# Pairing a minibinder with a strand of proline dipeptidase PepQ

The surface that this binder covers on PepQ, a proline dipeptidase from Mycoplasmatota, is built around an exposed β-strand. A loop follows the strand, and neighbouring helices bring both charged and nonpolar side chains within reach.

The target sequence, which may be a single domain of the protein: MHEIVIKKSTFYSKVYEINNKKEVSTIVQNLKKEYKKARHVCYAYLFTNENKVDEAGYDDDGEPKHTAGRPILDLIQLKNVKNVLVVVVRYFGGIKLGAGGLIRAYRQAAQCAIDNYLIER

The starting minibinder, 94 residues long: FERLGGRLVRNMSDLELGESVDTPFEPTEEYNTLVSVAKLVAELLQQNGARVLVFIDGETESEVIAEYRGHRHRLTVFRDRRGEIWIITVHIPN

The predicted pose of the binder on its target:
């Protein structure tokens, strides 16, 4: 996973290739089991299904509404990346970021993972 | 749900860019979650001549992006403060 630190909070991020919702559920379940001490396991996904419809979803996992999962999804769409799940795991560092700070932090973490994914694929 | 599907595409035909309309949805035993209602909405839109482009499953809302007669619309399914389910249709840019 890629790591960034903002106001003592640590964000870990990674892109997973996926083709269906079952893969998303499996990966996220395993990550929550692996990162039990993390305050938040946030994510967004987008894949094109067999009917050529893009299926997407996101989860803020206890962060304020639209401060984590939704910024990640927006970035996936902006970069026009498909068949991916982007996960950002946050460990709280004792300093609150506020809603605007959280949006920027999650976007920055997701961008790091997505940009590296696009270089290496 | 035949009447609902027809109402949704009529709303899409009637909306100018940026305009929106709210449609209440009465839950049923099968359709009582935001994602299940959004899936029904997507199905009804397809049955009534719209092309579904994107389906988004969010924690507190579900969205369908659809094209009808050359125009894109976002249909958002959410629950209001009283727990009632609504479908908001917005004419969005292509």
């Amino acid at each position: 996973m890629h790591e960034i630190v903002i106001k003592k909070s640590t964000f870990y991020s990674k892109v997973y290739e996926i083709n269906n919702k079952k893969e998303v559920s499996t990966i996220v379940q395993n990550l929550k089991k692996e990162y039990k001490k993390a305050r938040h396991v946030c994510y967004a996904y987008l894949f094109t299904n067999e009917n050529k419809v893009d299926e997407a979803g996101y989860d803020d996992d206890g962060e304020p509404k639209h401060t984590a999962g939704r910024p990640i999804l927006d970035l996936i769409q902006l970069k026009n990346v498909k068949n991916v799940l982007v996960v950002v795991v946050r460990y709280f560092g004792g300093i609150k970021l506020g809603a605007g700070g959280l949006i920027r932090a999650y976007r920055q973490a997701a961008q790091c993972a997505i940009d590296n994914y696009l270089i290496e694929r | 749900f035949e009447r609902l599907g027809g109402r949704l595409v009529r709303n899409m035909s009637d909306l100018e860019l940026g305009e929106s309309v709210d449609t209440p949805f009465e839950p049923t035993e099968e359709y009582n979650t935001l994602v299940s209602v959004a899936k029904l909405v997507a199905e009804l839109l397809q049955q009534n001549g719209a092309r579904v482009l994107v389906f988004i499953d969010g924690e507190t809302e579900s969205e369908v992006i659809a094209e009808y007669r050359g125009h894109r619309h976002r249909l958002t399914v959410f629950r209001d403060r009283r727990g009632e389910i609504w479908i908001i249709t917005v004419h969005i840019p292509n």

The target strand runs from V53 to D59, and its loop carries D60, K65 and H66. The helices supply K21, R70, L73 and Q77. The binder lays its second strand alongside, with L53, F55 and D57 making backbone hydrogen bonds to target D54, A56 and Y58. Binder V54 and I56 rest against the target, binder E59 lies near target D59 and D60, and binder E61 and E63 form salt bridges with target R70.

All structures and effects on binding described here are computed, not measured. Each mutant is made from the reference, meaning the best design so far, and is compared with it.

## 1. G58P

Replacing binder G58 with proline makes the modelled interaction weaker. The glycine sits in the loop just past the pairing strand, where it grazes target Y58. The mutant cannot be placed reliably on the target, so there are no new contacts to read. Proline restricts backbone angles and lacks an amide hydrogen, and either property could disturb this turn. The glycine stays.

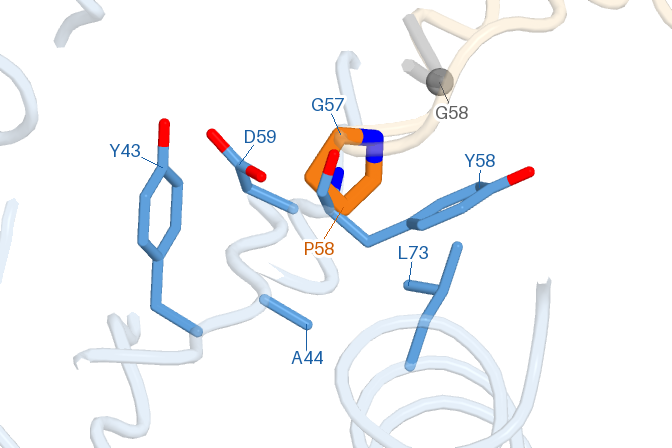
Binder G58P laid onto the earlier pose near target G57, Y58 and D59, with the old residue gray, the new one orange and target residues blue. These views use one predicted model apiece and draw its polar contacts as dashes; the text follows the consensus of the predictions, so the two can differ.

## 2. D57E

With D57E, the modelled interaction gets much stronger. Binder D57 holds target A56 and Y58 through backbone hydrogen bonds. Glutamate keeps these and adds a salt bridge to target K21. Since the charge is unchanged, the likely explanation is reach: an extra methylene brings the carboxylate to the lysine while the strand stays paired. This mutant becomes the reference.

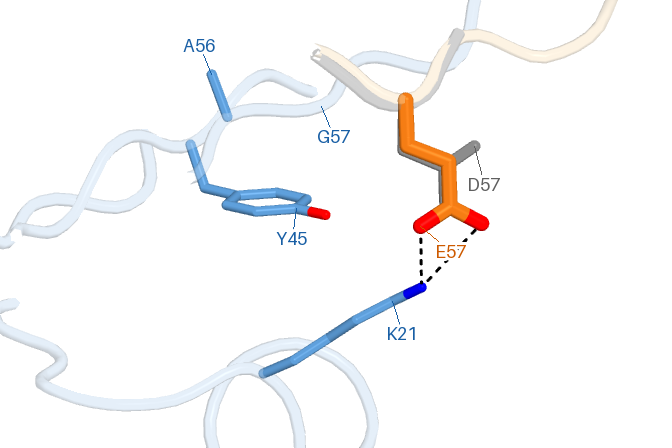
Binder D57E with target K21, Y45, A56 and G57.

## 3. E61D

The E61D mutant scores about level with the reference. In the binder loop, E61 hydrogen-bonds to target H66, and the shorter aspartate bonds to both H66 and Y58. An added hydrogen bond need not bring a net gain, since polar groups give up contact with water to form it. E61 is retained.

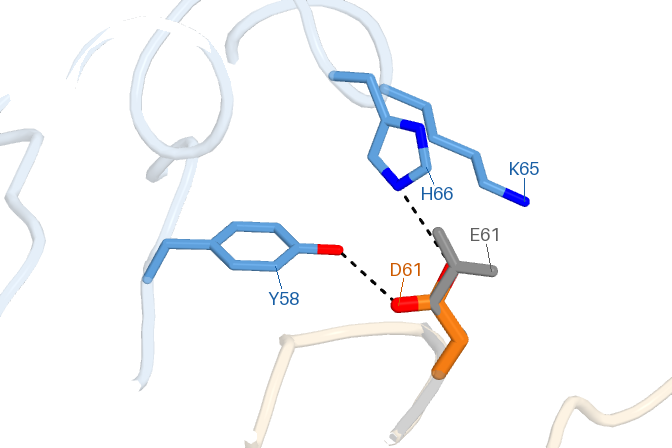
Binder E61D beside target Y58, K65 and H66.

## 4. Q47E and I92L

Together, Q47E and I92L leave the modelled interaction essentially unchanged. Binder position 47 lies in the second helix and position 92 in a loop near the C-terminus. Neither has a lasting contact with the target before or after replacement. Binder I56 loses its packing against target L73, at no evident overall cost. Neither replacement is kept.

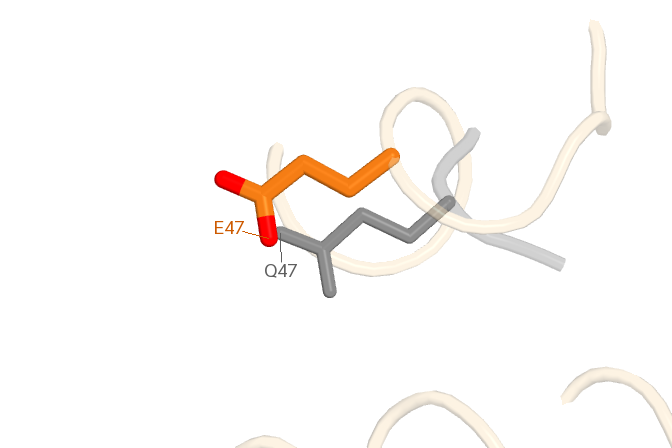
Binder Q47E, with no target residue near enough to be drawn.

## 5. E59H

E59H makes no appreciable difference to the modelled interaction. The binder's loop glutamate lies close to target D59 and D60, which share its negative charge. Histidine removes that unfavourable pairing but only brushes target Y58 and D59. Relieving the repulsion is apparently not enough by itself, and the reference stands.

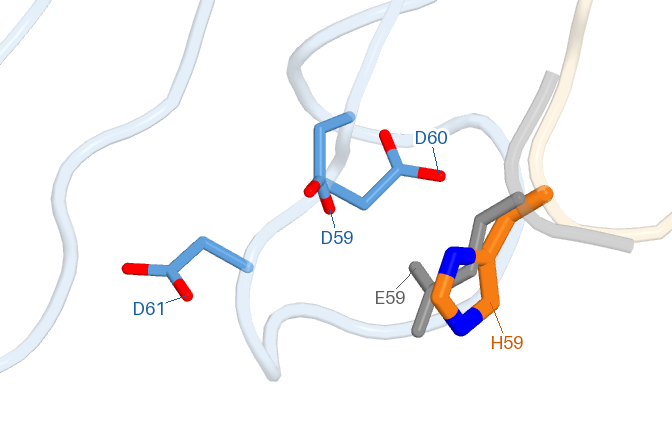
Binder E59H near target D59, D60 and D61.

## 6. V54N and I56Y

The mutant carrying V54N and I56Y scores far below the reference. On the binder's pairing strand, V54 rests on target D54, while I56 lies against target A56, Y58 and L73. No dependable arrangement of the complex emerges for the mutant. Asparagine is less suited to strands than valine, and tyrosine may be too large for the space, but their effects cannot be separated. Both are dropped.

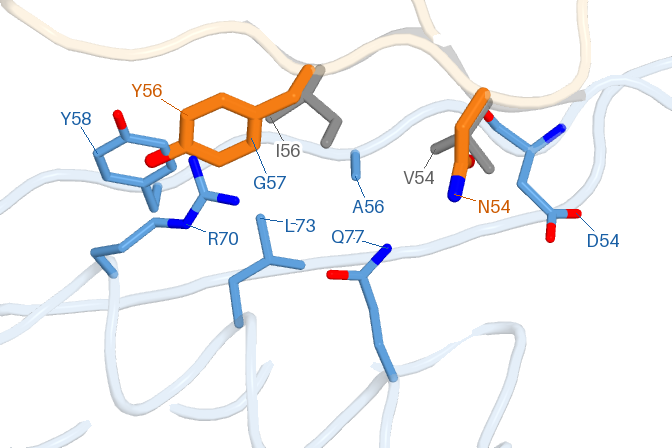
Binder V54N and I56Y laid onto the earlier pose, with target D54, A56, Y58 and L73.

## 7. E59P

Proline in place of binder E59 makes the modelled interaction much stronger. The acid near target D59 and D60 is gone, and the proline ring now sits against target Y58. Histidine also removed the charge, without benefit, so the gain probably comes from this packing or from proline holding the loop in a suitable shape. E59P joins D57E in the reference.

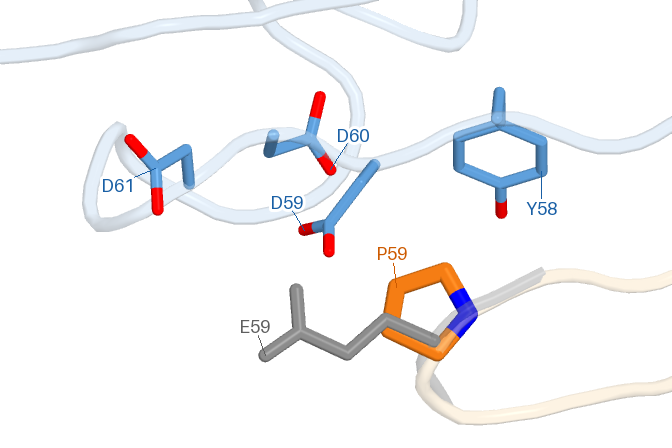
Binder E59P with target Y58, D59 and D60.

## 8. E63K

The modelled interaction weakens with E63K. On the binder's third strand, E63 forms a salt bridge with target R70, whereas lysine puts a positive charge beside that arginine. Binder I56 also loses its packing with target Y58 and L73, and binder E61 its hydrogen bond to Y58. Turning attraction into repulsion plausibly unsettles the surrounding interface. E63 stays.

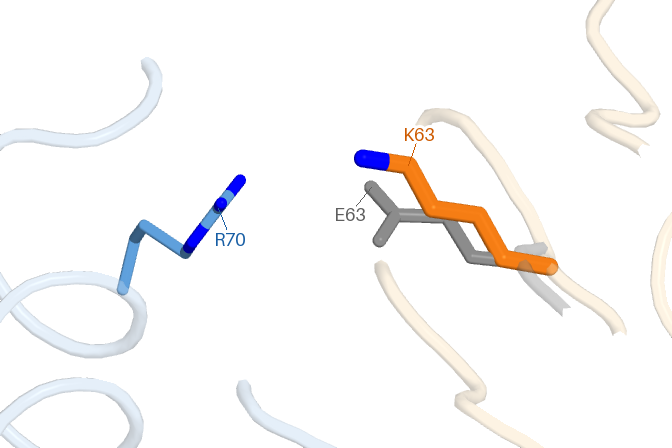
Binder E63K beside target R70.

## 9. F55Y

F55Y scores below the reference. Both residues make the same backbone hydrogen bonds from the binder strand to target D54 and A56, and the new hydroxyl gains no partner. Nearby, packing is lost between binder V52 and target V53, and between binder I56 and target A56. The longer side chain may shift how the strand sits, though the contacts do not show why. The replacement is not kept.

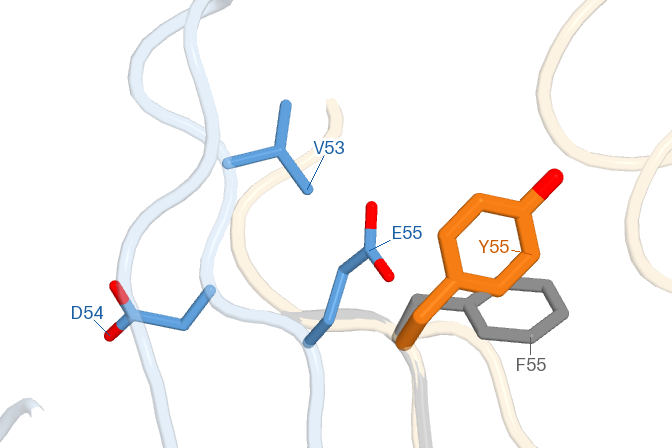
Binder F55Y alongside target V53, D54 and E55.

## 10. F55W

With F55W, the modelled interaction becomes much weaker. Tryptophan preserves the backbone pairing and even adds packing against target E55. However, binder V52 comes away from target V53, and binder E61 loses both its hydrogen bond to target Y58 and its salt bridge to target R70. Taken with the tyrosine result, this suggests that extra bulk here is accommodated at the expense of contacts elsewhere. F55 remains.

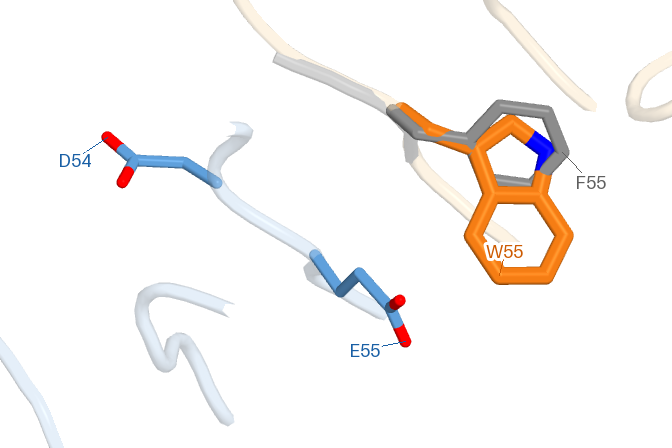
Binder F55W next to target D54 and E55.

## 11. T60W and V90K

Combining T60W with V90K strengthens the modelled interaction. In the binder loop, T60 only skims target K65. Tryptophan spreads its broad ring against target Y58, K65 and H66 and makes a hydrogen bond to target D60. Binder E61 gains packing with target Y58, although binder V52 loses its packing with target V53, and I56 with target A56 and Y58.

Position 90, on the binder's fifth strand, has no persistent target contact as either valine or lysine. The contacts therefore point toward the tryptophan, but no mutant separates the two replacements. Both enter the reference.

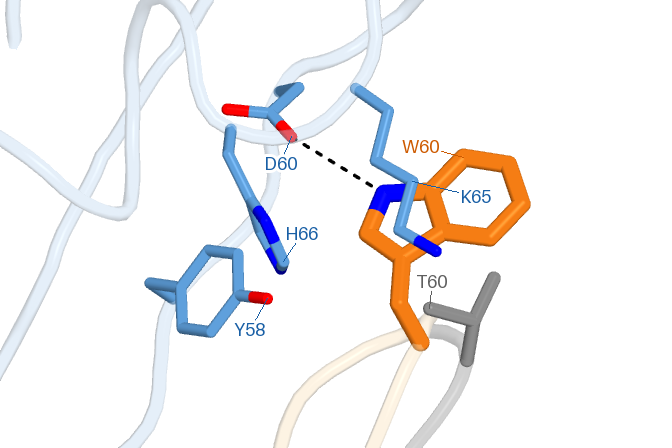
Binder T60W among target Y58, D60, K65 and H66.

## 12. V54L

V54L scores on a par with the reference. Leucine lies against target D54 just as the binder's valine does, and binder I56 regains packing with target L73. This strand position seems to accept a slightly larger aliphatic side chain without profiting from it. Valine is retained.

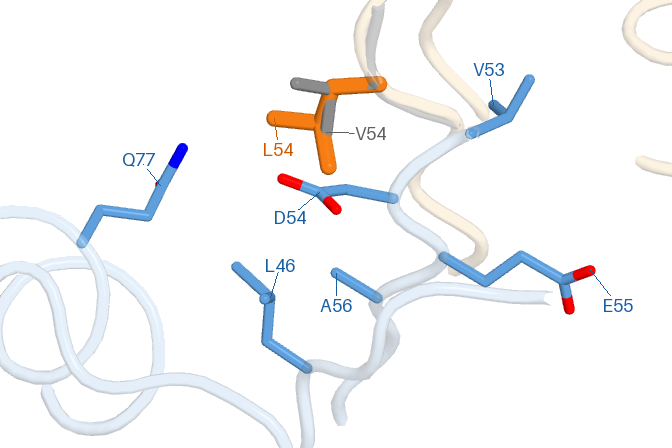
Binder V54L with target L46, D54, A56 and Q77.

## 13. I56K

The replacement I56K greatly weakens the modelled interaction. In this reference, binder I56 makes only light contact with target A56, L73 and Q77. Lysine packs against A56, and binder E57 gains a hydrogen bond to target Y45, but the salt bridge from binder E63 to target R70 disappears. A positive charge is probably unwelcome on this largely nonpolar patch near the arginine. I56 stays.

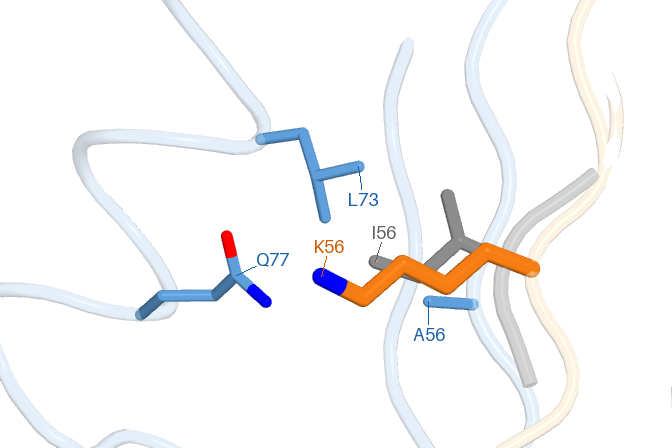
Binder I56K facing target A56, L73 and Q77.

## 14. V52Q

The V52Q mutant scores below the reference. Binder V52, early in the pairing strand, lightly touches target V53, while glutamine finds no stable contact. Binder R74 also comes close to target R70, bringing positive charges together. Losing a β-branched residue may alter how the strand is supported, but so faint a contact does not explain the result well. The valine is kept.

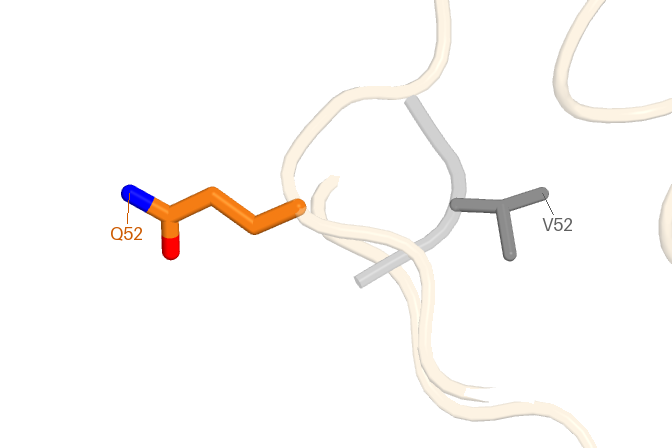
Binder V52Q, with the old binder laid onto the new pose and no target residue close enough to be drawn.

## 15. V52Y and P59A

When V52Y and P59A are made together, the modelled interaction gets much weaker. The binder's new tyrosine packs against target V53. Alanine exchanges the proline's packing with target Y58 for a backbone hydrogen bond to that residue and contact with target D59. Binder R74 again approaches target R70.

A more flexible loop and this repulsion may outweigh the added contacts, although the loss cannot be assigned to either replacement alone. Neither is carried forward.

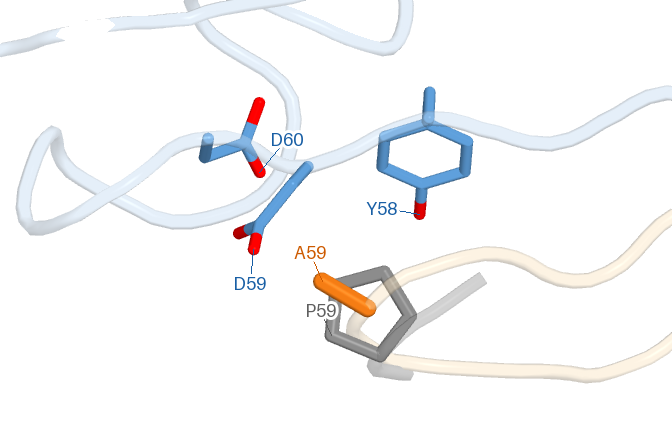
Binder P59A near target Y58, D59 and D60.

## 16. L53R

L53R leaves the modelled interaction about as strong as before. This binder strand residue meets target D54 through a backbone hydrogen bond, which arginine makes too, and binder I56 picks up packing with target L73. Such a large change in chemistry is probably tolerated because the contact here belongs to the main chain. The reference keeps L53.

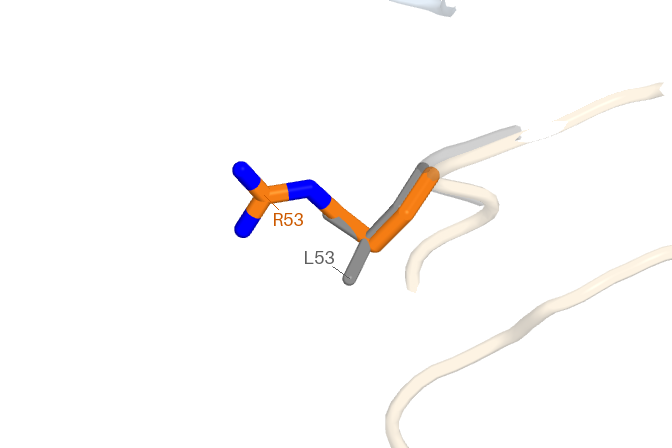
Binder L53R, with no target residue within drawing distance.

## 17. I56M

Methionine at binder position 56 scores about the same as isoleucine. The light contacts of I56 with target A56, L73 and Q77 give way to fuller packing against target A56, G57, Y58 and L73. The cost of ordering a flexible side chain may offset that closer fit. Set beside lysine, methionine suggests that nonpolar character matters more here than exact shape. I56M is not adopted.

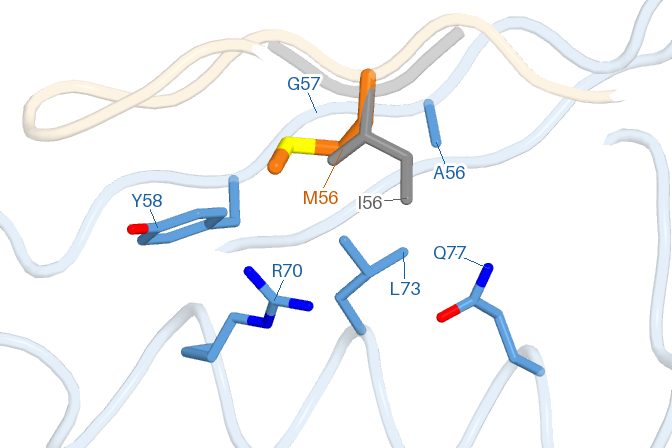
Binder I56M with target A56, G57, Y58 and L73.

## 18. V54I and F55V

The pair V54I and F55V produces no clear change in the modelled interaction. Isoleucine extends the packing of binder position 54 from target D54 to L46 and A56 as well, and V55 keeps the backbone bonds to target D54 and A56. Binder I56 gains packing with target A56, while binder E61 loses it with target Y58. The aromatic ring at 55 thus seems dispensable, at least alongside I54, though opposing effects could be cancelling. The reference is unchanged.

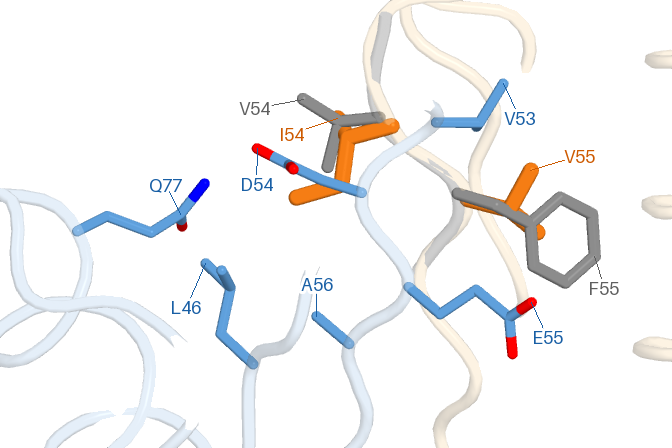
Binder V54I and F55V along target L46, D54, E55 and A56.

## The best design and what the target wants

The best design is mutant 11, which carries D57E, E59P, T60W and V90K. It scores far above the starting design, and its interface is predicted with confidence.

Its sequence: FERLGGRLVRNMSDLELGESVDTPFEPTEEYNTLVSVAKLVAELLQQNGARVLVFIEGPWESEVIAEYRGHRHRLTVFRDRRGEIWIITKHIPN

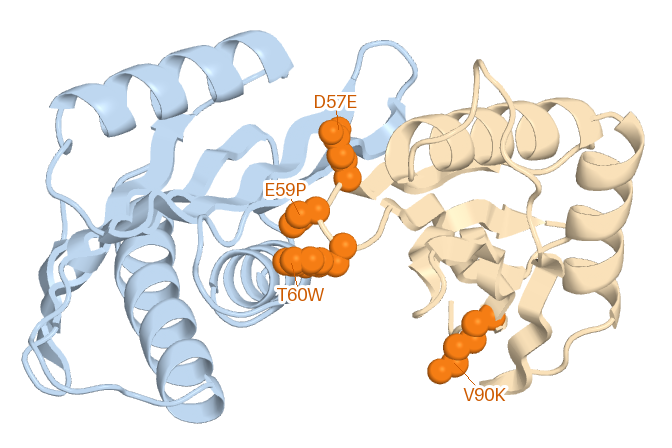
The whole final complex, with the target pale blue, the binder pale orange and side chains that differ from the start as orange spheres.

The predictions favor a binder strand that pairs with target D54, A56 and Y58 through the backbone of positions 53, 55 and 57. Binder position 53 accepts leucine or arginine, position 54 suits aliphatic side chains, and position 56 suits isoleucine or methionine. Phenylalanine serves at 55, as does valine alongside I54.

Around that strand, the favored binder offers acids to the target's basic residues: E57 reaches target K21, while E61 and E63 meet target R70. In the binder loop, G58 is followed by P59, which lies against target Y58. Binder W60, tested only together with K90, covers target Y58, K65 and H66.

The predictions argue against lysine at binder positions 56 and 63, rings larger than phenylalanine at 55, glutamine at 52 and proline at 58. They also disfavor V54N combined with I56Y, and V52Y combined with P59A.